# Sequence edits to a nanobody modelled against N-alpha-acetyltransferase 38

The starting design is a 125-residue nanobody (VHH) that sits mainly against the strands of its target, N-alpha-acetyltransferase 38, a NatC auxiliary subunit from Schizosaccharomyces. All structures and all effects of sequence changes described here are inferred from computational predictions, not measured.

Target sequence: MENGEILLTSWLNRSVHIEIFDERKFIGKFLCTDREGAAILSNTTEYNKGFSRALGLVVIPGKHIKSFSVRA

Starting design: EVQLVESGGGLVEAGGSLRLSCVASGLTLSGYAVAWFRQVPGQEREFVSHISASGRRTYYADSVKGRFTISRDNAKNAMYLQMNELKPDDTAVYYCAAIYMVDEGGVYVAEKVFWGQGTQVTVSS

Residues are numbered sequentially along each chain, not by an antibody scheme. The binder's CDR3 loop supplies most of the interface. Its Y108 and A110 form backbone-to-backbone hydrogen bonds with target V59 and L57, much as neighboring strands of a sheet do. Around them, binder I99, M101, V107 and V109 cover hydrophobic side chains, while E104 and G105 hydrogen-bond through their backbones to target R24.

A second patch places binder F47, H50 and Y59 over target L31, C32, D34 and I40. Salt bridges join binder E44 to target K29 and binder R57 to target E36. Each mutant is compared with its parent, the best design so far.

## 1. Y108F

Binder Y108 rests against target V59 and P61, and this edit removes its hydroxyl. Predicted affinity is essentially unchanged, so the parent stays. F108 keeps the backbone bond and the P61 contact but no longer packs against V59. The hydroxyl appears dispensable.

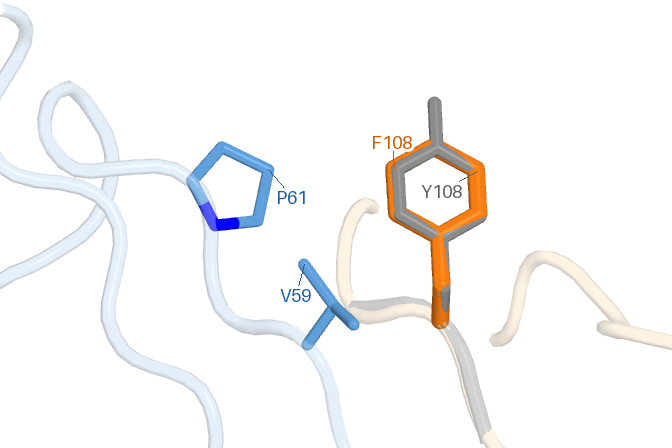
Y108F with the old side chain in gray, the new one in orange, and target V59 and P61 in blue. Dashes in these pictures mark polar contacts in a single prediction; a bond that most other predictions lack is treated as absent in the text.

## 2. Y108V

The same tyrosine, lying over target V59 and P61, becomes a short, branched valine. The edit is computed to be unfavorable and is dropped. The mutant has no reliable placement on the target, so its contacts cannot be read. Since phenylalanine is tolerated, an aromatic ring may matter more here than hydrophobicity alone.

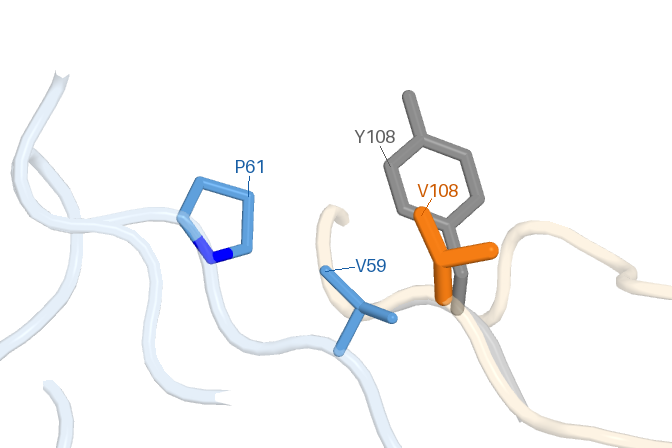
Y108V beside target V59 and P61.

## 3. I99Y and A110Y

Binder I99 and A110 both touch target L57, and A110 also pairs with its backbone. With tyrosine at both positions, predicted affinity is far lower, and the parent is retained. No dependable complex emerges. Two large rings around one leucine could crowd the backbone pairing, although their effects cannot be separated.

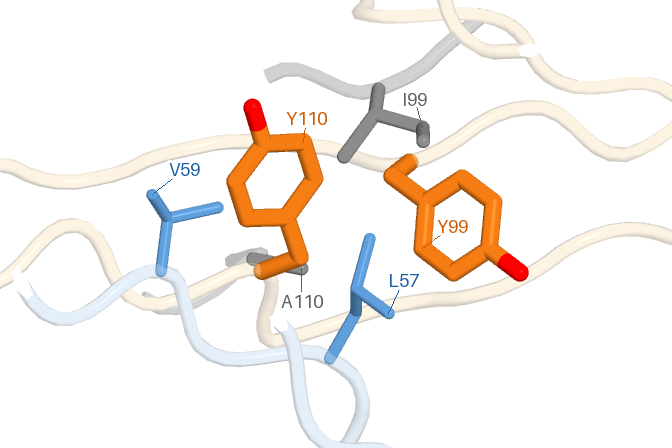
I99Y and A110Y near target L57 and V59.

## 4. V107Y and Y108W

Two CDR3 neighbors are enlarged: V107, which nestles against target F26 and I60, and Y108, which covers target V59 and P61. The mutant underperforms severely in silico and is set aside. Its position on the target is uncertain. Tyrosine may not fit the space valine occupies, or the two larger rings may be too much together.

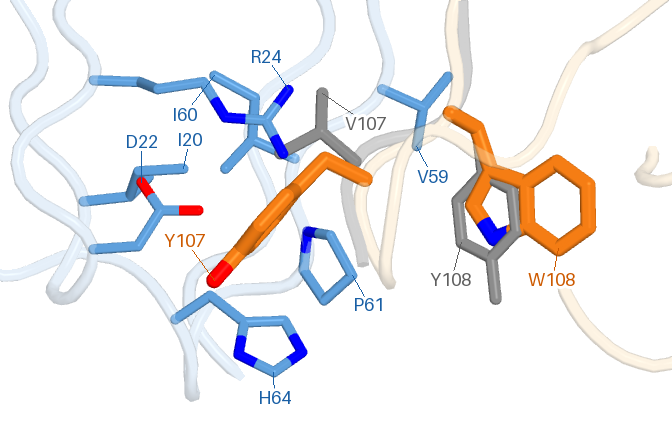
V107Y and Y108W among target I20, D22, R24, V59, I60, P61 and H64.

## 5. E104W

Tryptophan replaces binder E104, which forms a salt bridge with target R53 but also lies near the like-charged target E46. The edit is predicted to be tolerated, without a gain, and is not adopted. The backbone bond to target R24 survives, while the salt bridge and the packing of binder Y108 on target V59 disappear. Losing an attraction and a repulsion together may roughly cancel out.

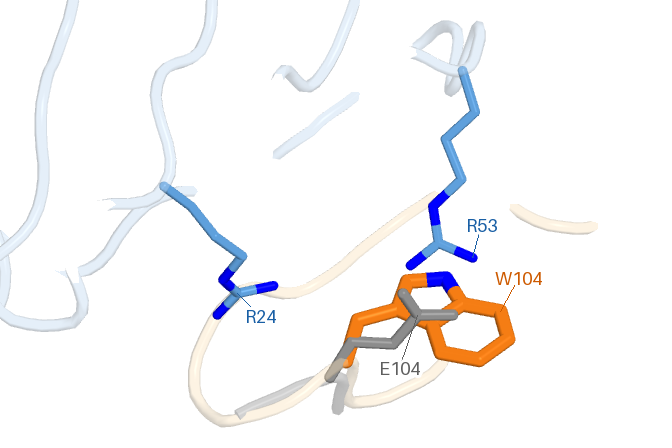
E104W with target R24 and R53.

## 6. L29V and V113M

These edits shorten L29 in CDR1 and lengthen V113 in CDR3, neither of which touches the target consistently. Predicted affinity is higher, and this mutant becomes the parent.

The new side chains make no lasting target contact either. Elsewhere, binder D62 now meets target L12, and binder M101 takes over from I99 against target L57. An indirect adjustment of the loops is plausible, but the contacts do not show which edit is responsible.

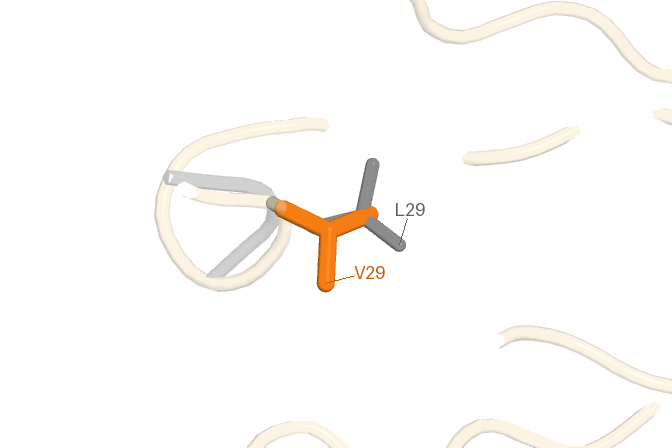
L29V, with no target residue near enough to be drawn.

## 7. G106S and A110V

Binder G106, which only grazes target P61 and H64, becomes serine, and A110, paired with target L57, becomes valine. The combination is predicted to be highly damaging and is discarded. No trustworthy bound arrangement is found. The loop may need glycine's flexibility, or a branch so near the backbone at 110 may disturb the pairing.

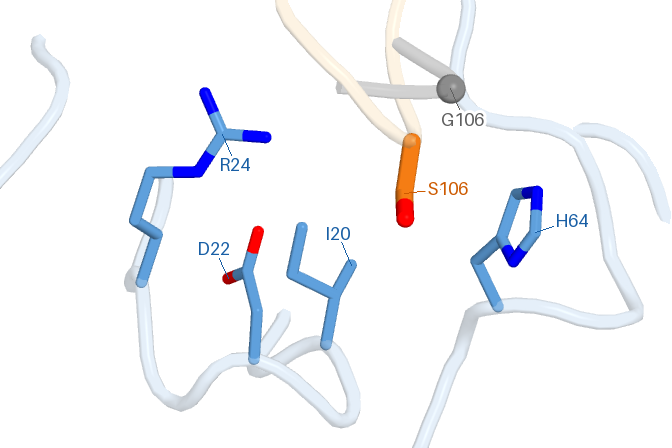
G106S near target I20, D22, R24 and H64.

## 8. Y59H and Y108A

Histidine replaces CDR2 residue Y59, which lies across target C32, D34 and I40, while alanine removes the Y108 ring from target V59 and P61. The pair is computed to be unfavorable, leaving the parent in place.

H59 keeps its neighbors and adds a hydrogen bond to target D34, but A108 retains only its backbone bond. Binder H50 also parts from target I40, and binder M101 from target L57. The lost packing probably outweighs the new bond.

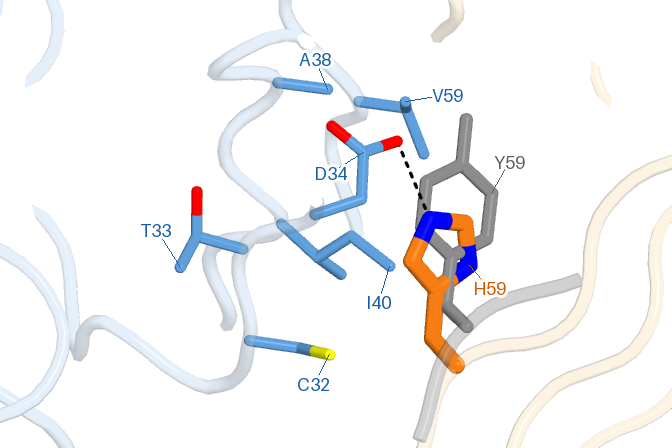
Y59H with target C32, T33, D34, A38 and I40.

## 9. E104F and Y108R

Binder E104, near target E46 and R53, becomes phenylalanine, and Y108, over target V59 and P61, becomes arginine. Predicted affinity is much lower, and neither edit is kept. Both backbone bonds persist and F104 leans on E46 and R53, but R108 loses the tyrosine's packing. Because an aromatic residue is tolerated at 104 in mutant 5, the charge at 108 is the likelier cause, though it is not tested alone.

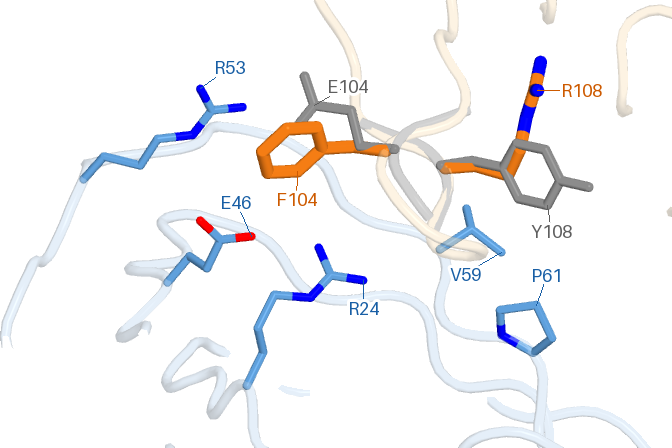
E104F and Y108R with target R24, E46, R53, V59 and P61.

## 10. Y59M and Y108W

Methionine takes the place of binder Y59 on target C32, D34 and I40, and tryptophan that of binder Y108 on target V59 and P61. The mutant performs about like the parent in silico and does not replace it.

Both residues preserve the old contacts, and M59 also reaches target T33 and A38. Binder F47 gains target I40 and the G106 backbone bonds to target H64, while binder D62 leaves target L12. That W108 is accepted here suggests V107Y as the main difficulty in mutant 4.

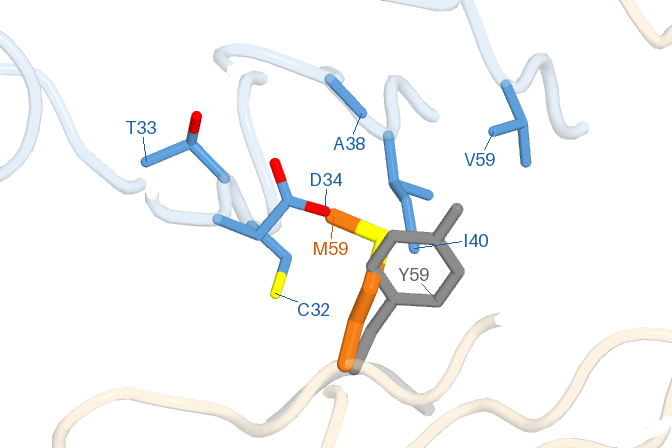
Y59M beside target C32, T33, D34, A38 and I40.

## 11. R57K and E111R

In the current parent, CDR2 residue R57 only brushes target E36, and CDR3 residue E111 has no regular target partner. Changing them to lysine and arginine, respectively, is predicted to be advantageous, and both edits are carried forward. K57 forms a salt bridge with E36, whereas R111 approaches the like-charged target R53. The salt bridge is the more obvious benefit, but the charge reversal at 111 could also contribute.

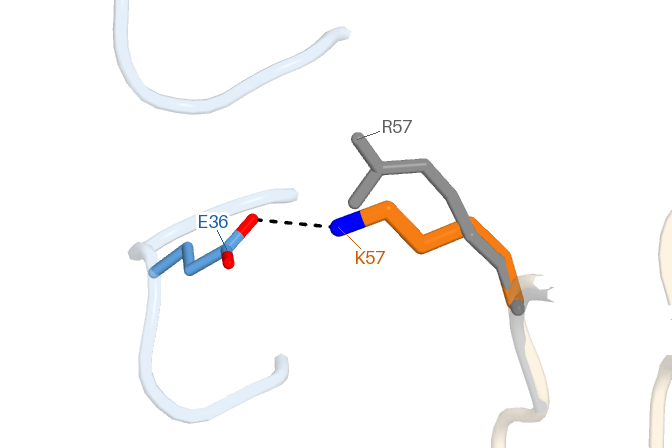
R57K with target E36.

## 12. E104Y and V109L

Tyrosine replaces binder E104, the partner of target R53, and leucine replaces binder V109, which contacts target L55. The result is computed to be strongly unfavorable, and the parent stands.

Y104 keeps the backbone bond to target R24, hydrogen-bonds to target E46 and R53, and lies against E46 and L55. L109 still meets L55, and binder V107 gains target V58. These added contacts do not explain the decline.

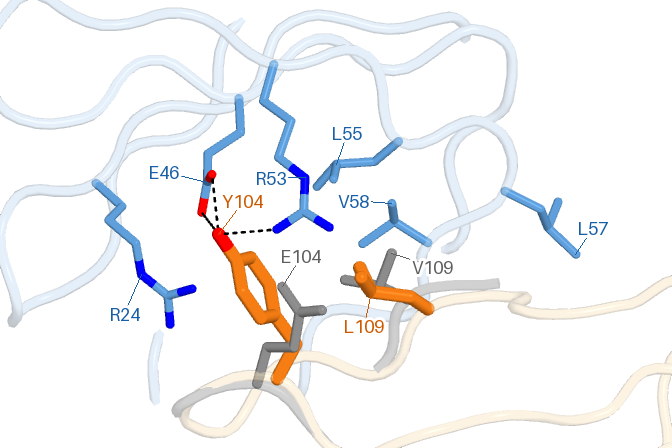
E104Y and V109L among target R24, E46, R53, L55, L57 and V58.

## 13. A110E

Binder A110, which touches target L57 and pairs with its backbone, becomes glutamate. This mutant outperforms the parent in silico and succeeds it.

E110 keeps both interactions and adds a side-chain hydrogen bond to the L57 backbone, while binder M101 loses target V59. The extra bond probably reinforces the pairing. Position 110 therefore need not be small: glutamate, flexible and unbranched near the backbone, may fit where tyrosine or valine would not.

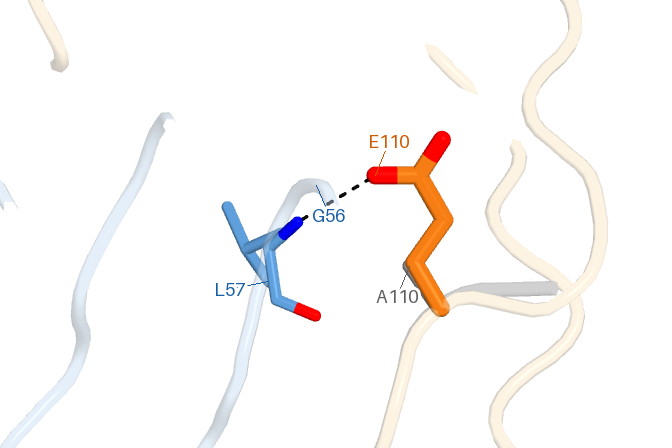
A110E next to target G56 and L57.

## 14. Y108W

Tryptophan is now the sole edit, replacing binder Y108 over target V59 and P61. Predicted affinity is about the same, and tyrosine is retained. W108 holds the backbone bond to V59 but loses the side-chain packing. Those contacts alone thus do not explain why aromatic residues fare well here.

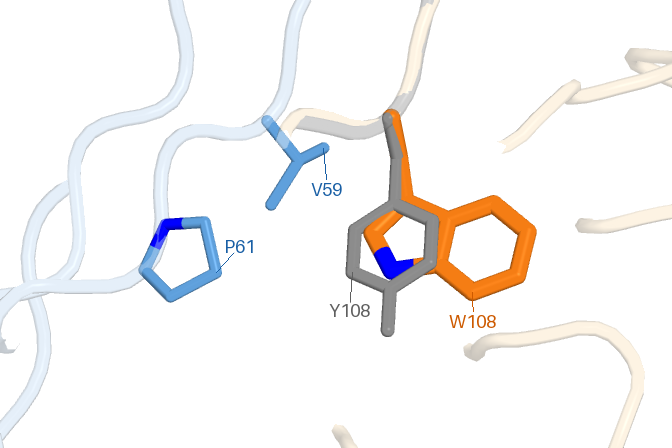
Y108W with target V59 and P61.

## 15. K57D

This edit reverses the charge of binder K57, the salt-bridge partner of target E36. It is computed to be neutral, so lysine stays. D57 has no persistent target contact. The bridge appears dispensable in this parent, which cautions against crediting it with the gain in mutant 11.

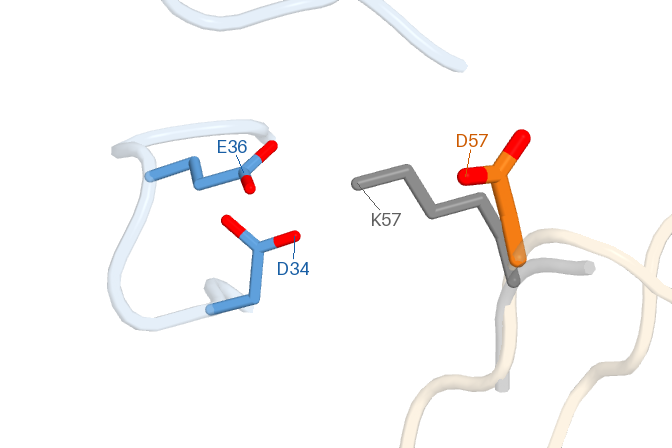
K57D near target D34 and E36.

## 16. E104D and E110S

Two binder glutamates are shortened: E104, bridged to target R53, and E110, bonded to the backbone of target L57. Predicted affinity is lower, and both glutamates remain.

D104 forms salt bridges with target R24 and R53 but stays near target E46. S110 bonds to the backbones of target L55 and L57, and binder V109 gains target V58. The contacts offer no clear reason for the loss, and neither edit can be singled out.

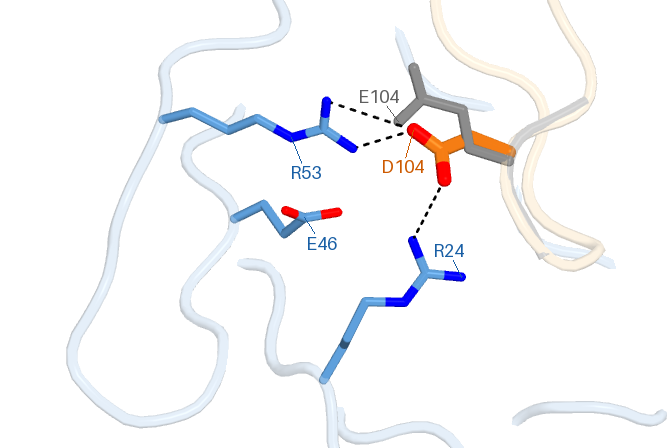
E104D with target R24, E46 and R53.

## 17. Y59F

Binder Y59, spanning target C32, D34 and I40, loses its hydroxyl. The edit is predicted to be tolerated but brings no advantage, so the parent is unchanged. F59 keeps those contacts and adds target A38. Together with the methionine in mutant 10, this suggests that the site depends mostly on nonpolar packing.

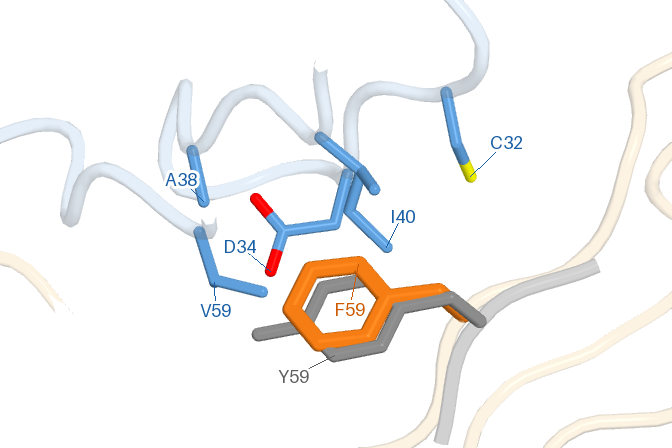
Y59F beside target C32, D34, A38 and I40.

## 18. M101F

Phenylalanine replaces CDR3 residue M101, which lies against target L57. The mutant underperforms in silico and is not taken forward. F101 touches both target L57 and V59, and binder M113 also reaches L57. Contacts alone do not account for the result, though a rigid ring may suit the loop less well than flexible methionine.

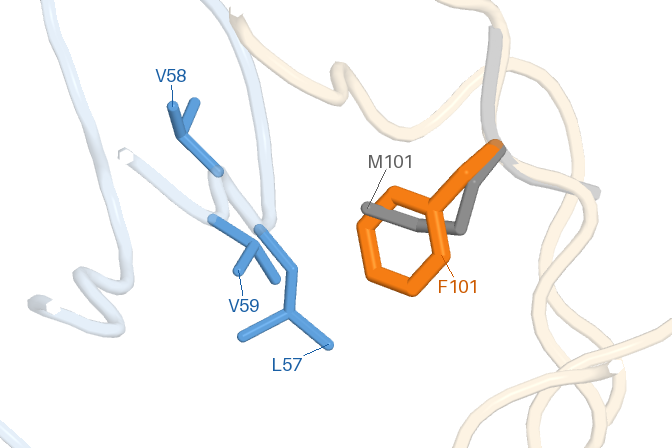
M101F with target L57, V58 and V59.

## The final design and what the target favors

The best design is mutant 13, which carries L29V, R57K, A110E, E111R and V113M. Its predicted affinity is far higher than that of the starting design. Its confidently modelled interface also includes framework contacts from binder D62 to target L12 and, as a salt bridge, from binder K65 to target E5.

Final design: EVQLVESGGGLVEAGGSLRLSCVASGLTVSGYAVAWFRQVPGQEREFVSHISASGRKTYYADSVKGRFTISRDNAKNAMYLQMNELKPDDTAVYYCAAIYMVDEGGVYVERKMFWGQGTQVTVSS

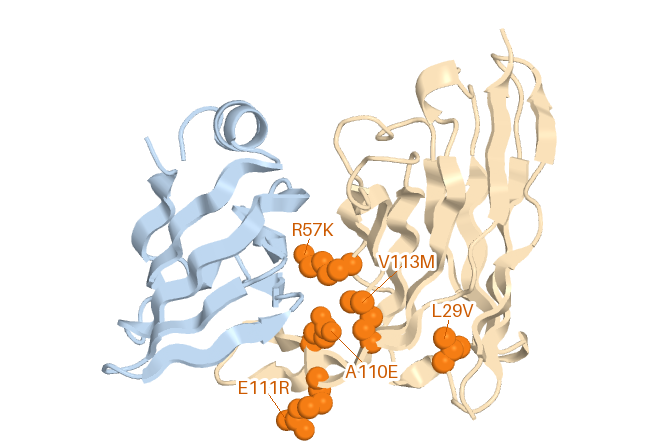
The final complex, with the target in pale blue, the binder in pale orange, and side chains that differ from the start as orange spheres.

The predictions favor a CDR3 whose backbone pairs with target V59 and L57 through binder positions 108 and 110. They prefer an aromatic residue at 108, whether tyrosine, phenylalanine or tryptophan, and glutamate at 110, the only gain traced to a single edit. Methionine is preferred to phenylalanine at 101. The best design also keeps G106 and compact valines at 107 and 109, the valines covering target F26, I60 and L55.

On the second patch, binder F47 and H50 remain in place, and position 59 accepts a sizeable, mostly nonpolar side chain. The salt bridges from binder 57 and 104 can each be lost at little predicted cost. V29 with M113, and K57 with R111, are supported only as pairs.

The predictions disfavor valine at 108 and, on evidence from paired edits only, alanine or arginine there, tyrosine or valine at 110, and larger residues at 99, 106, 107 or 109. Several mutants gain contacts yet lose predicted affinity, so preserving the fit of CDR3 along the target strand appears to matter more than adding interactions.